The target is a bacterial ribosomal protein, or possibly one domain of it, and the binder is a nanobody. The site is a mostly helical surface where aromatic and aliphatic side chains lie among charged and polar ones.

Target sequence: MKKGSGCSWQGTGKKGTEDSFQGAEKRQDANSYLTFEDLEVWKRASRLSANIYKELASLKDFGFKDQITRSGLSIPSNIAEGIERESNKECINFLQYAKGSCGELRTQIYIGLDIGYISDEIGKQWIKETRELSAMLVGLMRSKRNNGSKKAGKKGAGGSFQGTS

Starting nanobody: QVQLVESGGGLVQPGGSLRLSCAASGFTSSLTIMGWYRQAPGKQRELVARFPTPSRTIYADSVKGRFTISGDNAKNTVYLQMNSLKPEDTAVYYCNAFVLDIEDFSASGFYWGQGTQVTVSS

A model of the two together, with the target as the first chain:
Amino acid sequence: MKKGSGCSWQGTGKKGTEDSFQGAEKRQDANSYLTFEDLEVWKRASRLSANIYKELASLKDFGFKDQITRSGLSIPSNIAEGIERESNKECINFLQYAKGSCGELRTQIYIGLDIGYISDEIGKQWIKETRELSAMLVGLMRSKRNNGSKKAGKKGAGGSFQGTS
Amino acid sequence: QVQLVESGGGLVQPGGSLRLSCAASGFTSSLTIMGWYRQAPGKQRELVARFPTPSRTIYADSVKGRFTISGDNAKNTVYLQMNSLKPEDTAVYYCNAFVLDIEDFSASGFYWGQGTQVTVSS
């Protein structure tokens, strides 16, 4: 039952906070939710996934192509799943899966570079992007942990806010 | 346009098994990750299992060890084998796909089937 500016779409937007601050019920609908399509990390992960598919479209090693394409797609898919969750804890879990997918993808890019499936120029761009996405995910998870900590009950302590409850 | 068609639901006794199937069609992109969600009466929809690749399958804690998701990429089909069913597994089960549309990112996102009822009762 809590609502917050937290992770979930439905949730998100639930008022905020103060319950309050989320405002009226209709504001809590689509416009008050942070939908995953609005997140820069999701947009960039989606573009990376699409670029991998397009660049490797003519590759005849179908096993490598299938694995790297699905690893790339797992990043935006897990981000979207996390943002759809109402619980910050569940959201963070899916963002951790997305970060794991960044590492798996980066490993496959290094392999593709070594065996000549991916050019040096494109491989450098993709490796850099996987590192940046991973860093953005760490920041997003930190933000969700801070909100969850406040909501979990330190209301009133430290003054912010208000009271706890 | 993407269409997801579930099958395999029904009434079963506790301890029994069912296998759900979902076939997807209409992709404008070949990039999909499929999974299963469920919604019991009065509850919010929850993820049951998601199958992005064999090495990254995700299960809800309440179904680990009892449910297995698998897929056939050549048929764009995902399956959910449900064993040791319990009354609390009673729900409408929805097939879901996350689709990345490489030609129009605004068409990307989650797509849902109509759902298939699973009822576990004696």

All structures and effects here come from computation, and none from experiment. Numbering runs sequentially along each chain, with no antibody scheme. Every swap is made in the binder, on the current lead, which at first is the starting nanobody. Its three binding loops are CDR1, CDR2 and CDR3.

Problem: What follows from T to G at position 53 in CDR2, with L to P at 100, F to I at 105 and G to P at 109 in CDR3?

Solution: Predicted binding is greatly reduced, and no reliable pose emerges. In the lead, binder L100 rests against target S46, S49, A50 and L73, and binder F105 against target S46, R47 and A50. Prolines restrict the backbone and may distort CDR3, but no single swap can be blamed.

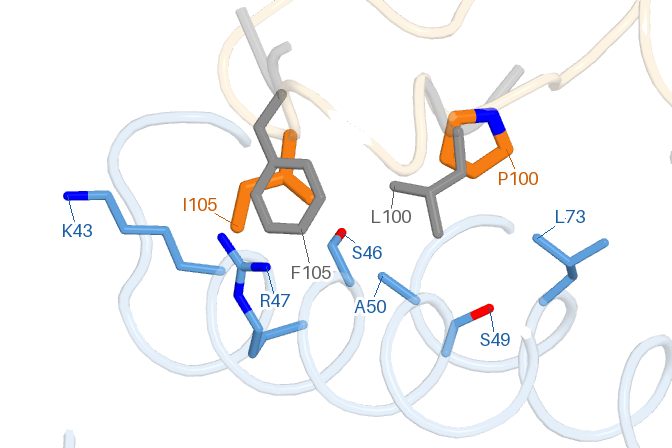
F to I at 105 and L to P at 100 near target S46, R47, A50 and L73, with old side chains gray, new ones orange and target residues blue. These views use one predicted model apiece and draw its polar contacts as dashes; the description keeps to bonds found in a majority of the models.

Problem: What does L to F at position 100 in CDR3 do alone?

Solution: Predicted affinity is much lower. The ring still meets target S49, A50 and L73 but loses S46. A flat, rigid aromatic probably fits this helical patch less well than the smaller, branched leucine.

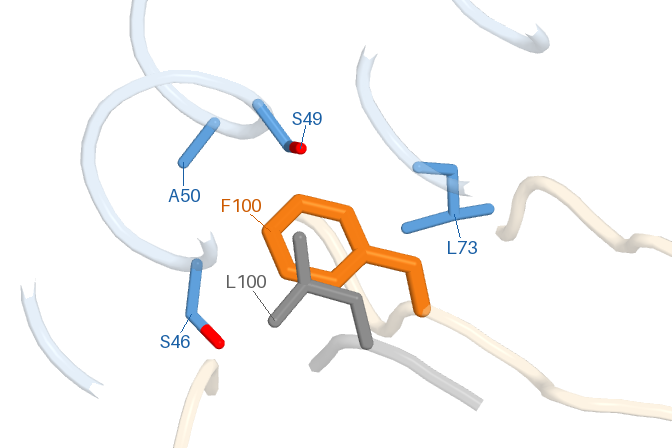
L to F at 100, beside target S46, S49, A50 and L73.

Problem: How does a design fare with S to F at position 29 and S to G at 30 in CDR1, plus P to V at 52 in CDR2?

Solution: Predicted binding is essentially unchanged, so the lead stays. Neither CDR1 position holds a steady contact before or after. Binder V52 settles against target S74, which the proline only grazed, and in a shifted pose binder N73 hydrogen-bonds to target D66. These new contacts bring no net gain.

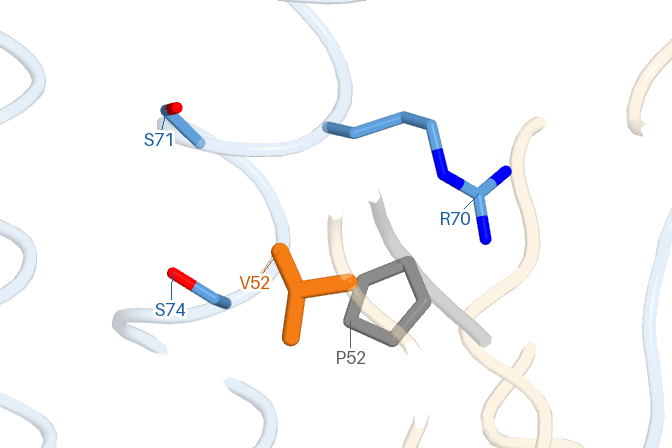
P to V at 52, with target R70, S71 and S74.

Problem: What is the effect of S to N at position 30 in CDR1, with F to L at 98 and F to L at 105 in CDR3?

Solution: The set is predicted to weaken binding sharply, leaving the binder without a dependable placement. In the lead, binder F98 fills a hydrophobic patch formed by target W42, L73, P76 and S77. Leucine may underfill it, though the other swaps could share the blame.

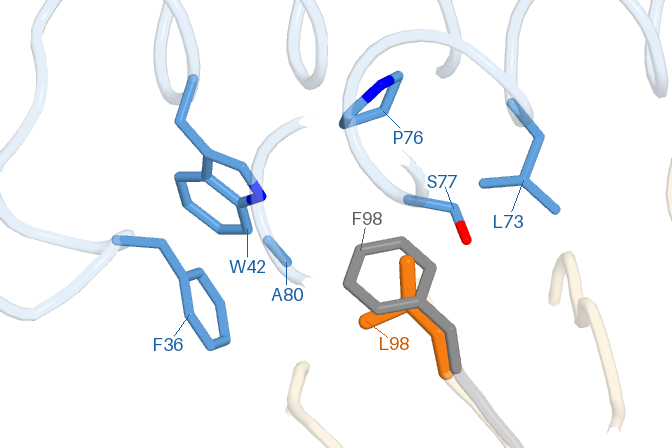
F to L at 98 near target W42, L73, P76 and S77, with the variant laid onto the earlier design's pose.

Problem: What happens with T to I at position 28 and S to G at 30 in CDR1, plus P to V at 52 in CDR2?

Solution: Predicted binding is improved, and this design becomes the current lead. Binder V52 lies against target Y97 and forms a backbone hydrogen bond to target N78. Binder P54 now meets target R70 and S71, while the salt bridge from binder R56 to target E104 disappears. Removing a proline may let CDR2 reseat. Yet the same swaps at 30 and 52 gave no gain alongside F29, so context matters, even though binder I28 has no steady contact.

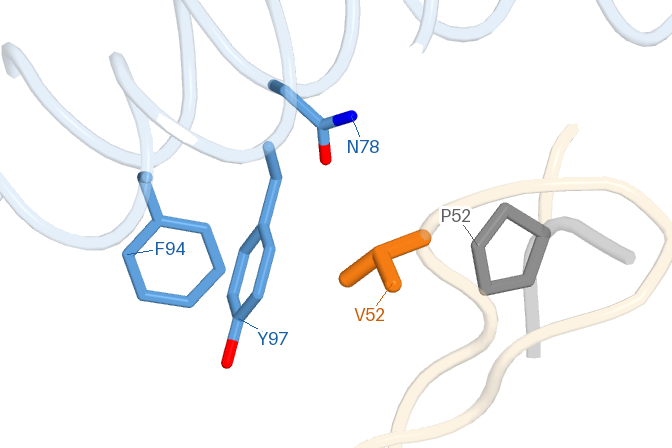
P to V at 52 near target N78, F94 and Y97, with the old binder laid onto the new pose.

Problem: What comes of I to T at position 28 and G to S at 30 in CDR1, T to I at 57 in CDR2, and I to V at 102 in CDR3?

Solution: Predicted affinity falls steeply. Binder V102 keeps the isoleucine's contacts with target A50, Y53 and K54 and adds a backbone hydrogen bond to K54. The other swapped positions have no steady contacts, but the pose moves and binder V52 leaves target N78 and Y97. Undoing the CDR1 swaps may contribute indirectly.

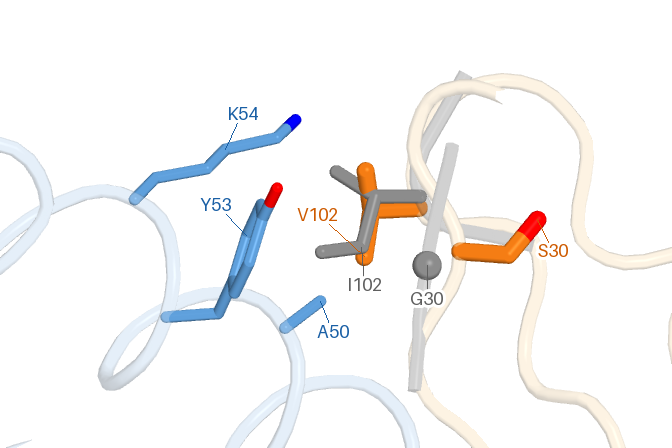
I to V at 102 and G to S at 30, with target A50, Y53 and K54.

Problem: What does F to I at position 105 in CDR3 do alone?

Solution: This swap is predicted to strengthen binding and is carried into the new lead. In the preceding lead, the phenylalanine touches target W42 and S46, whereas isoleucine sits against S46 and R47. A compact branched group probably nestles better along the hydrocarbon part of the arginine. The same swap appeared in the first design, which shows how a combination can hide a useful change.

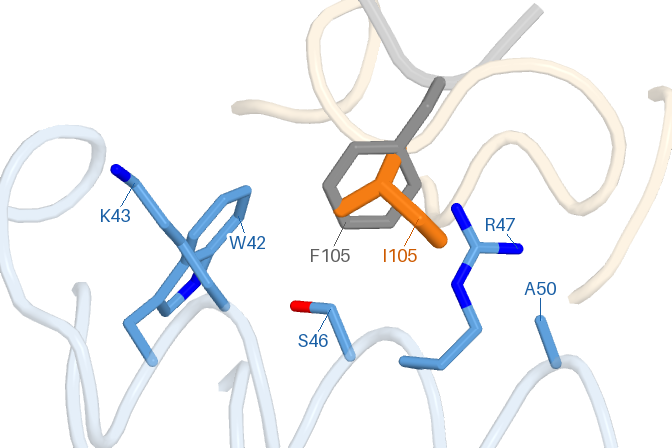
F to I at 105, among target W42, K43, S46, R47 and A50.

Problem: Within CDR3, what results from L to F at position 100, S to A at 106, A to L at 107 and G to A at 109?

Solution: Predicted binding drops a long way. Binder F100 reaches all the leucine's partners this time, and the other swapped residues make no steady contact. However, binder F98 loses target P76, binder I105 loses target R47, and binder I102 loses its hydrogen bond to target K54. The ring may be displacing its neighbours, although this design does not isolate it.

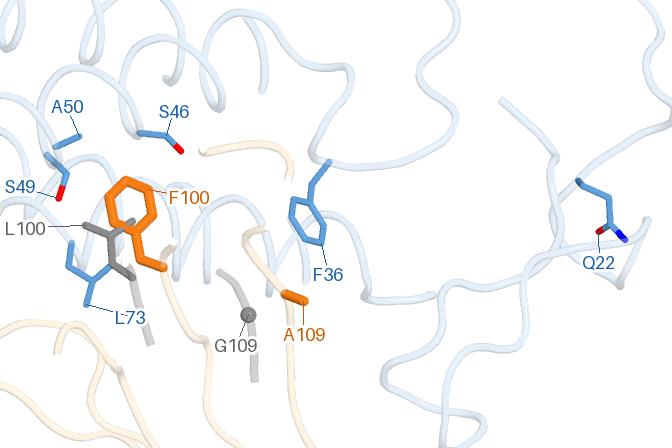
L to F at 100 and G to A at 109, with target F36, S46, S49, A50 and L73.

Problem: How about L to Y at position 100, I to V at 102, S to N at 108 and Y to F at 111, all in CDR3?

Solution: Predicted affinity is far lower, and the complex cannot be modelled with confidence. Another aromatic at 100 is the natural suspect. Binder S108 also lies against target W42 in the lead, so a larger residue there might add to the strain.

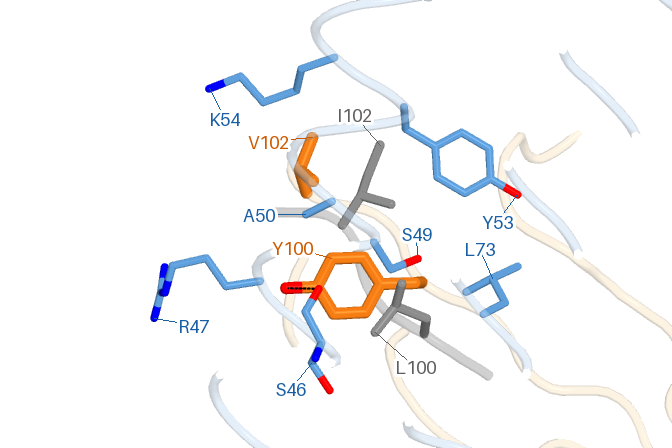
L to Y at 100 and I to V at 102, near target S46, A50, Y53, K54 and L73.

Problem: What does S to F at position 29 in CDR1 do alone?

Solution: Predicted binding is reduced. The new ring only brushes target R70, but the pose shifts. Binder V52 trades target N78 and Y97 for S74, and binder R50 loses its hydrogen bond to the backbone of target S77. A restored salt bridge from binder R56 to target E104 does not compensate. The cost seems to come from reseating this particular lead.

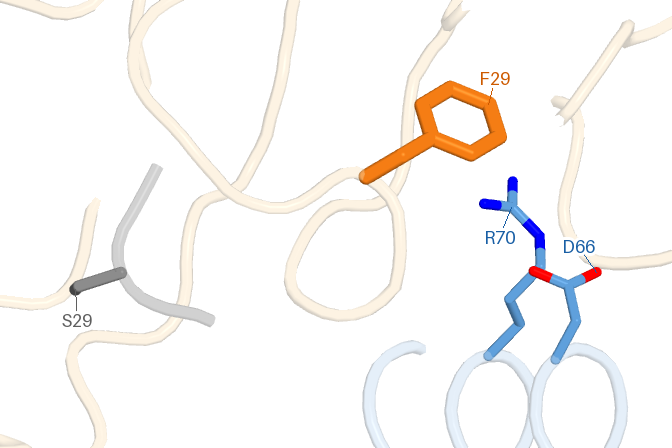
S to F at 29 near target D66 and R70, with the old binder laid onto the new pose.

Problem: What follows from L to S at position 31 in CDR1, with S to T at 106 and Y to F at 111 in CDR3?

Solution: These swaps are predicted to weaken binding greatly. Binder L31 covers target Y53, T69 and L73, while serine keeps only Y53, to which it hydrogen-bonds. The other new residues scarcely reach the target, and CDR2 shifts again. The likeliest reading is that the polar bonds cannot replace the lost hydrophobic cover.

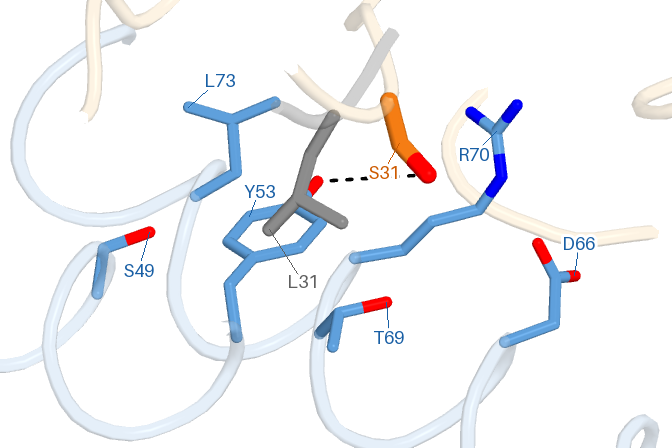
L to S at 31, with target Y53, T69 and L73.

Problem: What does S to A at position 106 in CDR3 do?

Solution: Predicted affinity is about the same, and the swap is not kept. Serine has no steady partner and alanine just skims target E37, so the hydroxyl appears dispensable.

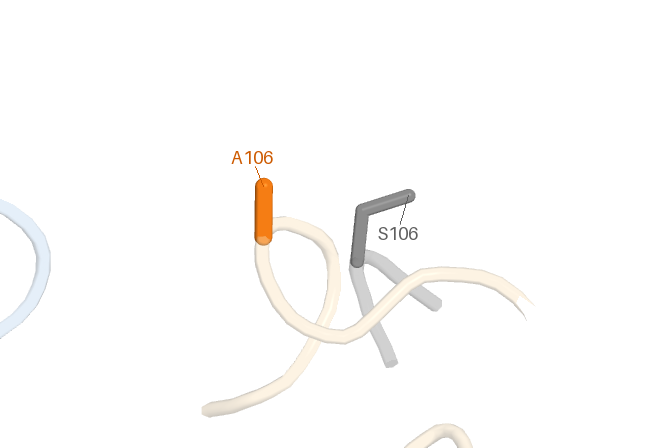
S to A at 106, with no target residue close enough to be drawn.

Problem: What does I to V at position 102 in CDR3 do alone?

Solution: Predicted binding is effectively unchanged, and the lead keeps isoleucine. The shorter valine preserves the contacts with target A50, Y53 and K54, including the backbone hydrogen bond. This swap therefore probably did not drive the losses in the earlier designs that contained it.

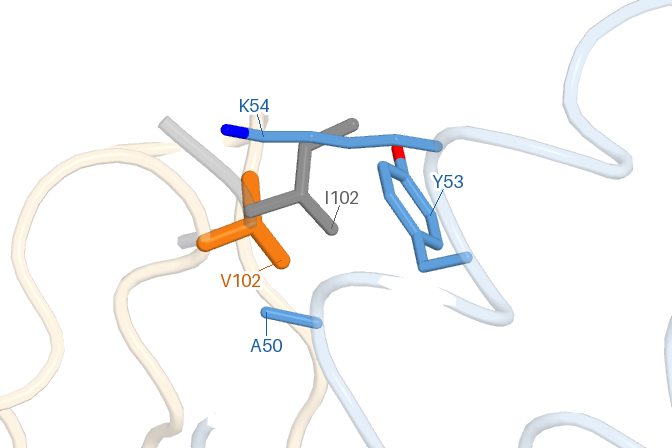
I to V at 102, beside target A50, Y53 and K54.

Problem: How does a design fare with L to R at position 31 in CDR1, R to L at 50 and T to N at 53 in CDR2, and G to S at 109 in CDR3?

Solution: Predicted binding is severely reduced, with no trustworthy pose. In the lead, binder R50 hydrogen-bonds to target S77 and N78 and forms a salt bridge with target E81, none of which a leucine side chain can do. Arginine at 31 also brings charge to a largely hydrophobic patch. Either could explain the loss.

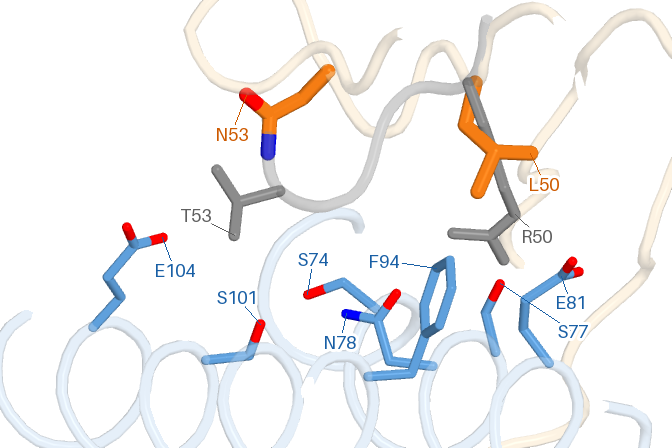
R to L at 50 and T to N at 53 near target S77, N78, E81 and E104, with the variant laid onto the earlier design's pose.

Problem: What does L to Y at position 100 in CDR3 do alone?

Solution: Predicted affinity is much lower. Tyrosine hydrogen-bonds to the backbone of target S46 but loses target S49. Nearby, binder I102 comes off target A50 and binder I105 off target R47. As with phenylalanine, the ring seems too bulky for this spot.

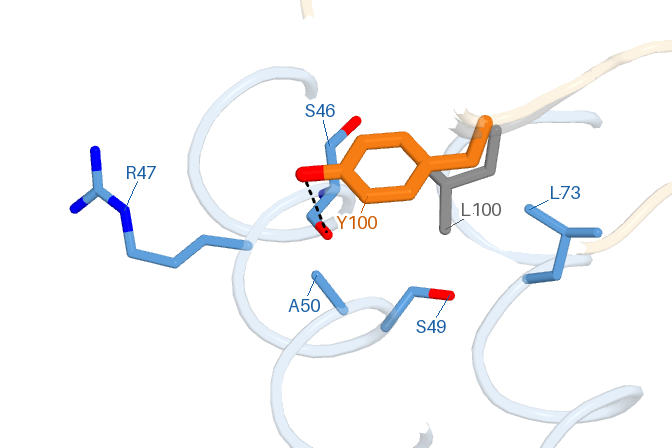
L to Y at 100, with target S46, R47, S49, A50 and L73.

Problem: What results from S to F at position 29 and T to S at 32 in CDR1, R to N at 56 in CDR2, and F to I at 110 in CDR3?

Solution: Predicted binding is improved, and all these swaps enter the current lead. In a shifted pose, the backbones of binder S32 and F51 hydrogen-bond to target R70, and that of binder G30 to target Y53. Binder N56 hydrogen-bonds to target E104, where the arginine only grazed target Y97. Binder I110 keeps target F36, A80 and E81 but gives up E84.

Binder V52 again leaves target N78 and Y97, so those contacts are evidently not essential. Binder F29, unfavorable alone, has no steady contact here. The new hydrogen bonds may explain the gain, but the credit belongs to the set.

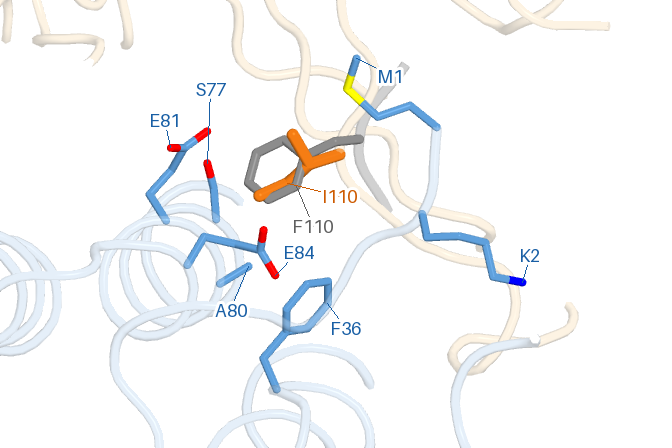
F to I at 110, near target F36, A80, E81 and E84.

Problem: What does G to A at position 109 in CDR3 do?

Solution: Predicted binding stays about level, so glycine remains. Glycine lightly touches target K3 and F36, and alanine only F36. There seems to be room for a methyl group but little for it to grip.

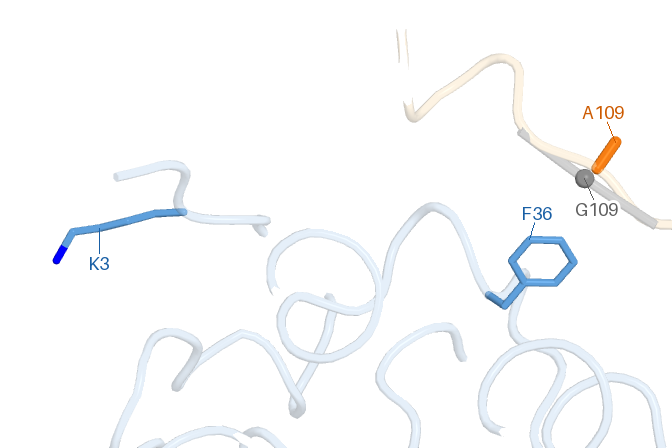
G to A at 109, with target K3 and F36.

The best design overall is the current lead, which carries I28, F29, G30, S32, V52, N56, I105 and I110. Its predicted binding is far stronger than that of the starting nanobody, and its interface is modelled with confidence.

Final nanobody: QVQLVESGGGLVQPGGSLRLSCAASGFIFGLSIMGWYRQAPGKQRELVARFVTPSNTIYADSVKGRFTISGDNAKNTVYLQMNSLKPEDTAVYYCNAFVLDIEDISASGIYWGQGTQVTVSS

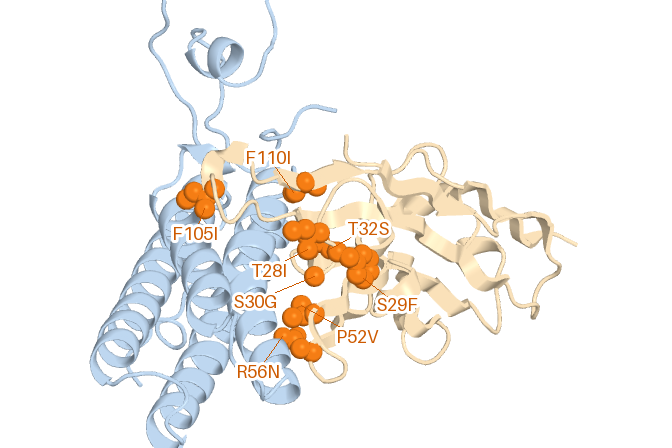
The whole final complex, with the target pale blue, the binder pale orange and side chains that differ from the start as orange spheres.

The predictions favor branched aliphatic side chains along the target helix from S46 to K54: leucine at binder position 100, isoleucine or valine at 102, and isoleucine at 105. Beside them, binder F98 covers target W42, L73 and P76, binder I110 meets target F36 and A80, and binder L31 rests on target Y53, although these choices were tested only in combinations.

The modelled polar anchor is binder R50, which engages target S77, N78 and E81, with binder Y37 and N96 also bonding to E81. The favored pose adds backbone hydrogen bonds from CDR1 and CDR2 to target Y53 and R70, and a bond from binder N56 to target E104. Binder positions 106 and 109 tolerate alanine without predicted gain.

The predictions argue most clearly against aromatic rings at binder position 100. More tentatively, they disfavor prolines in CDR3, a smaller residue at 98, polar or charged residues at 31, and loss of the arginine at 50. CDR1 swaps are best judged in context, since even one that hardly reaches the target can change the modelled pose.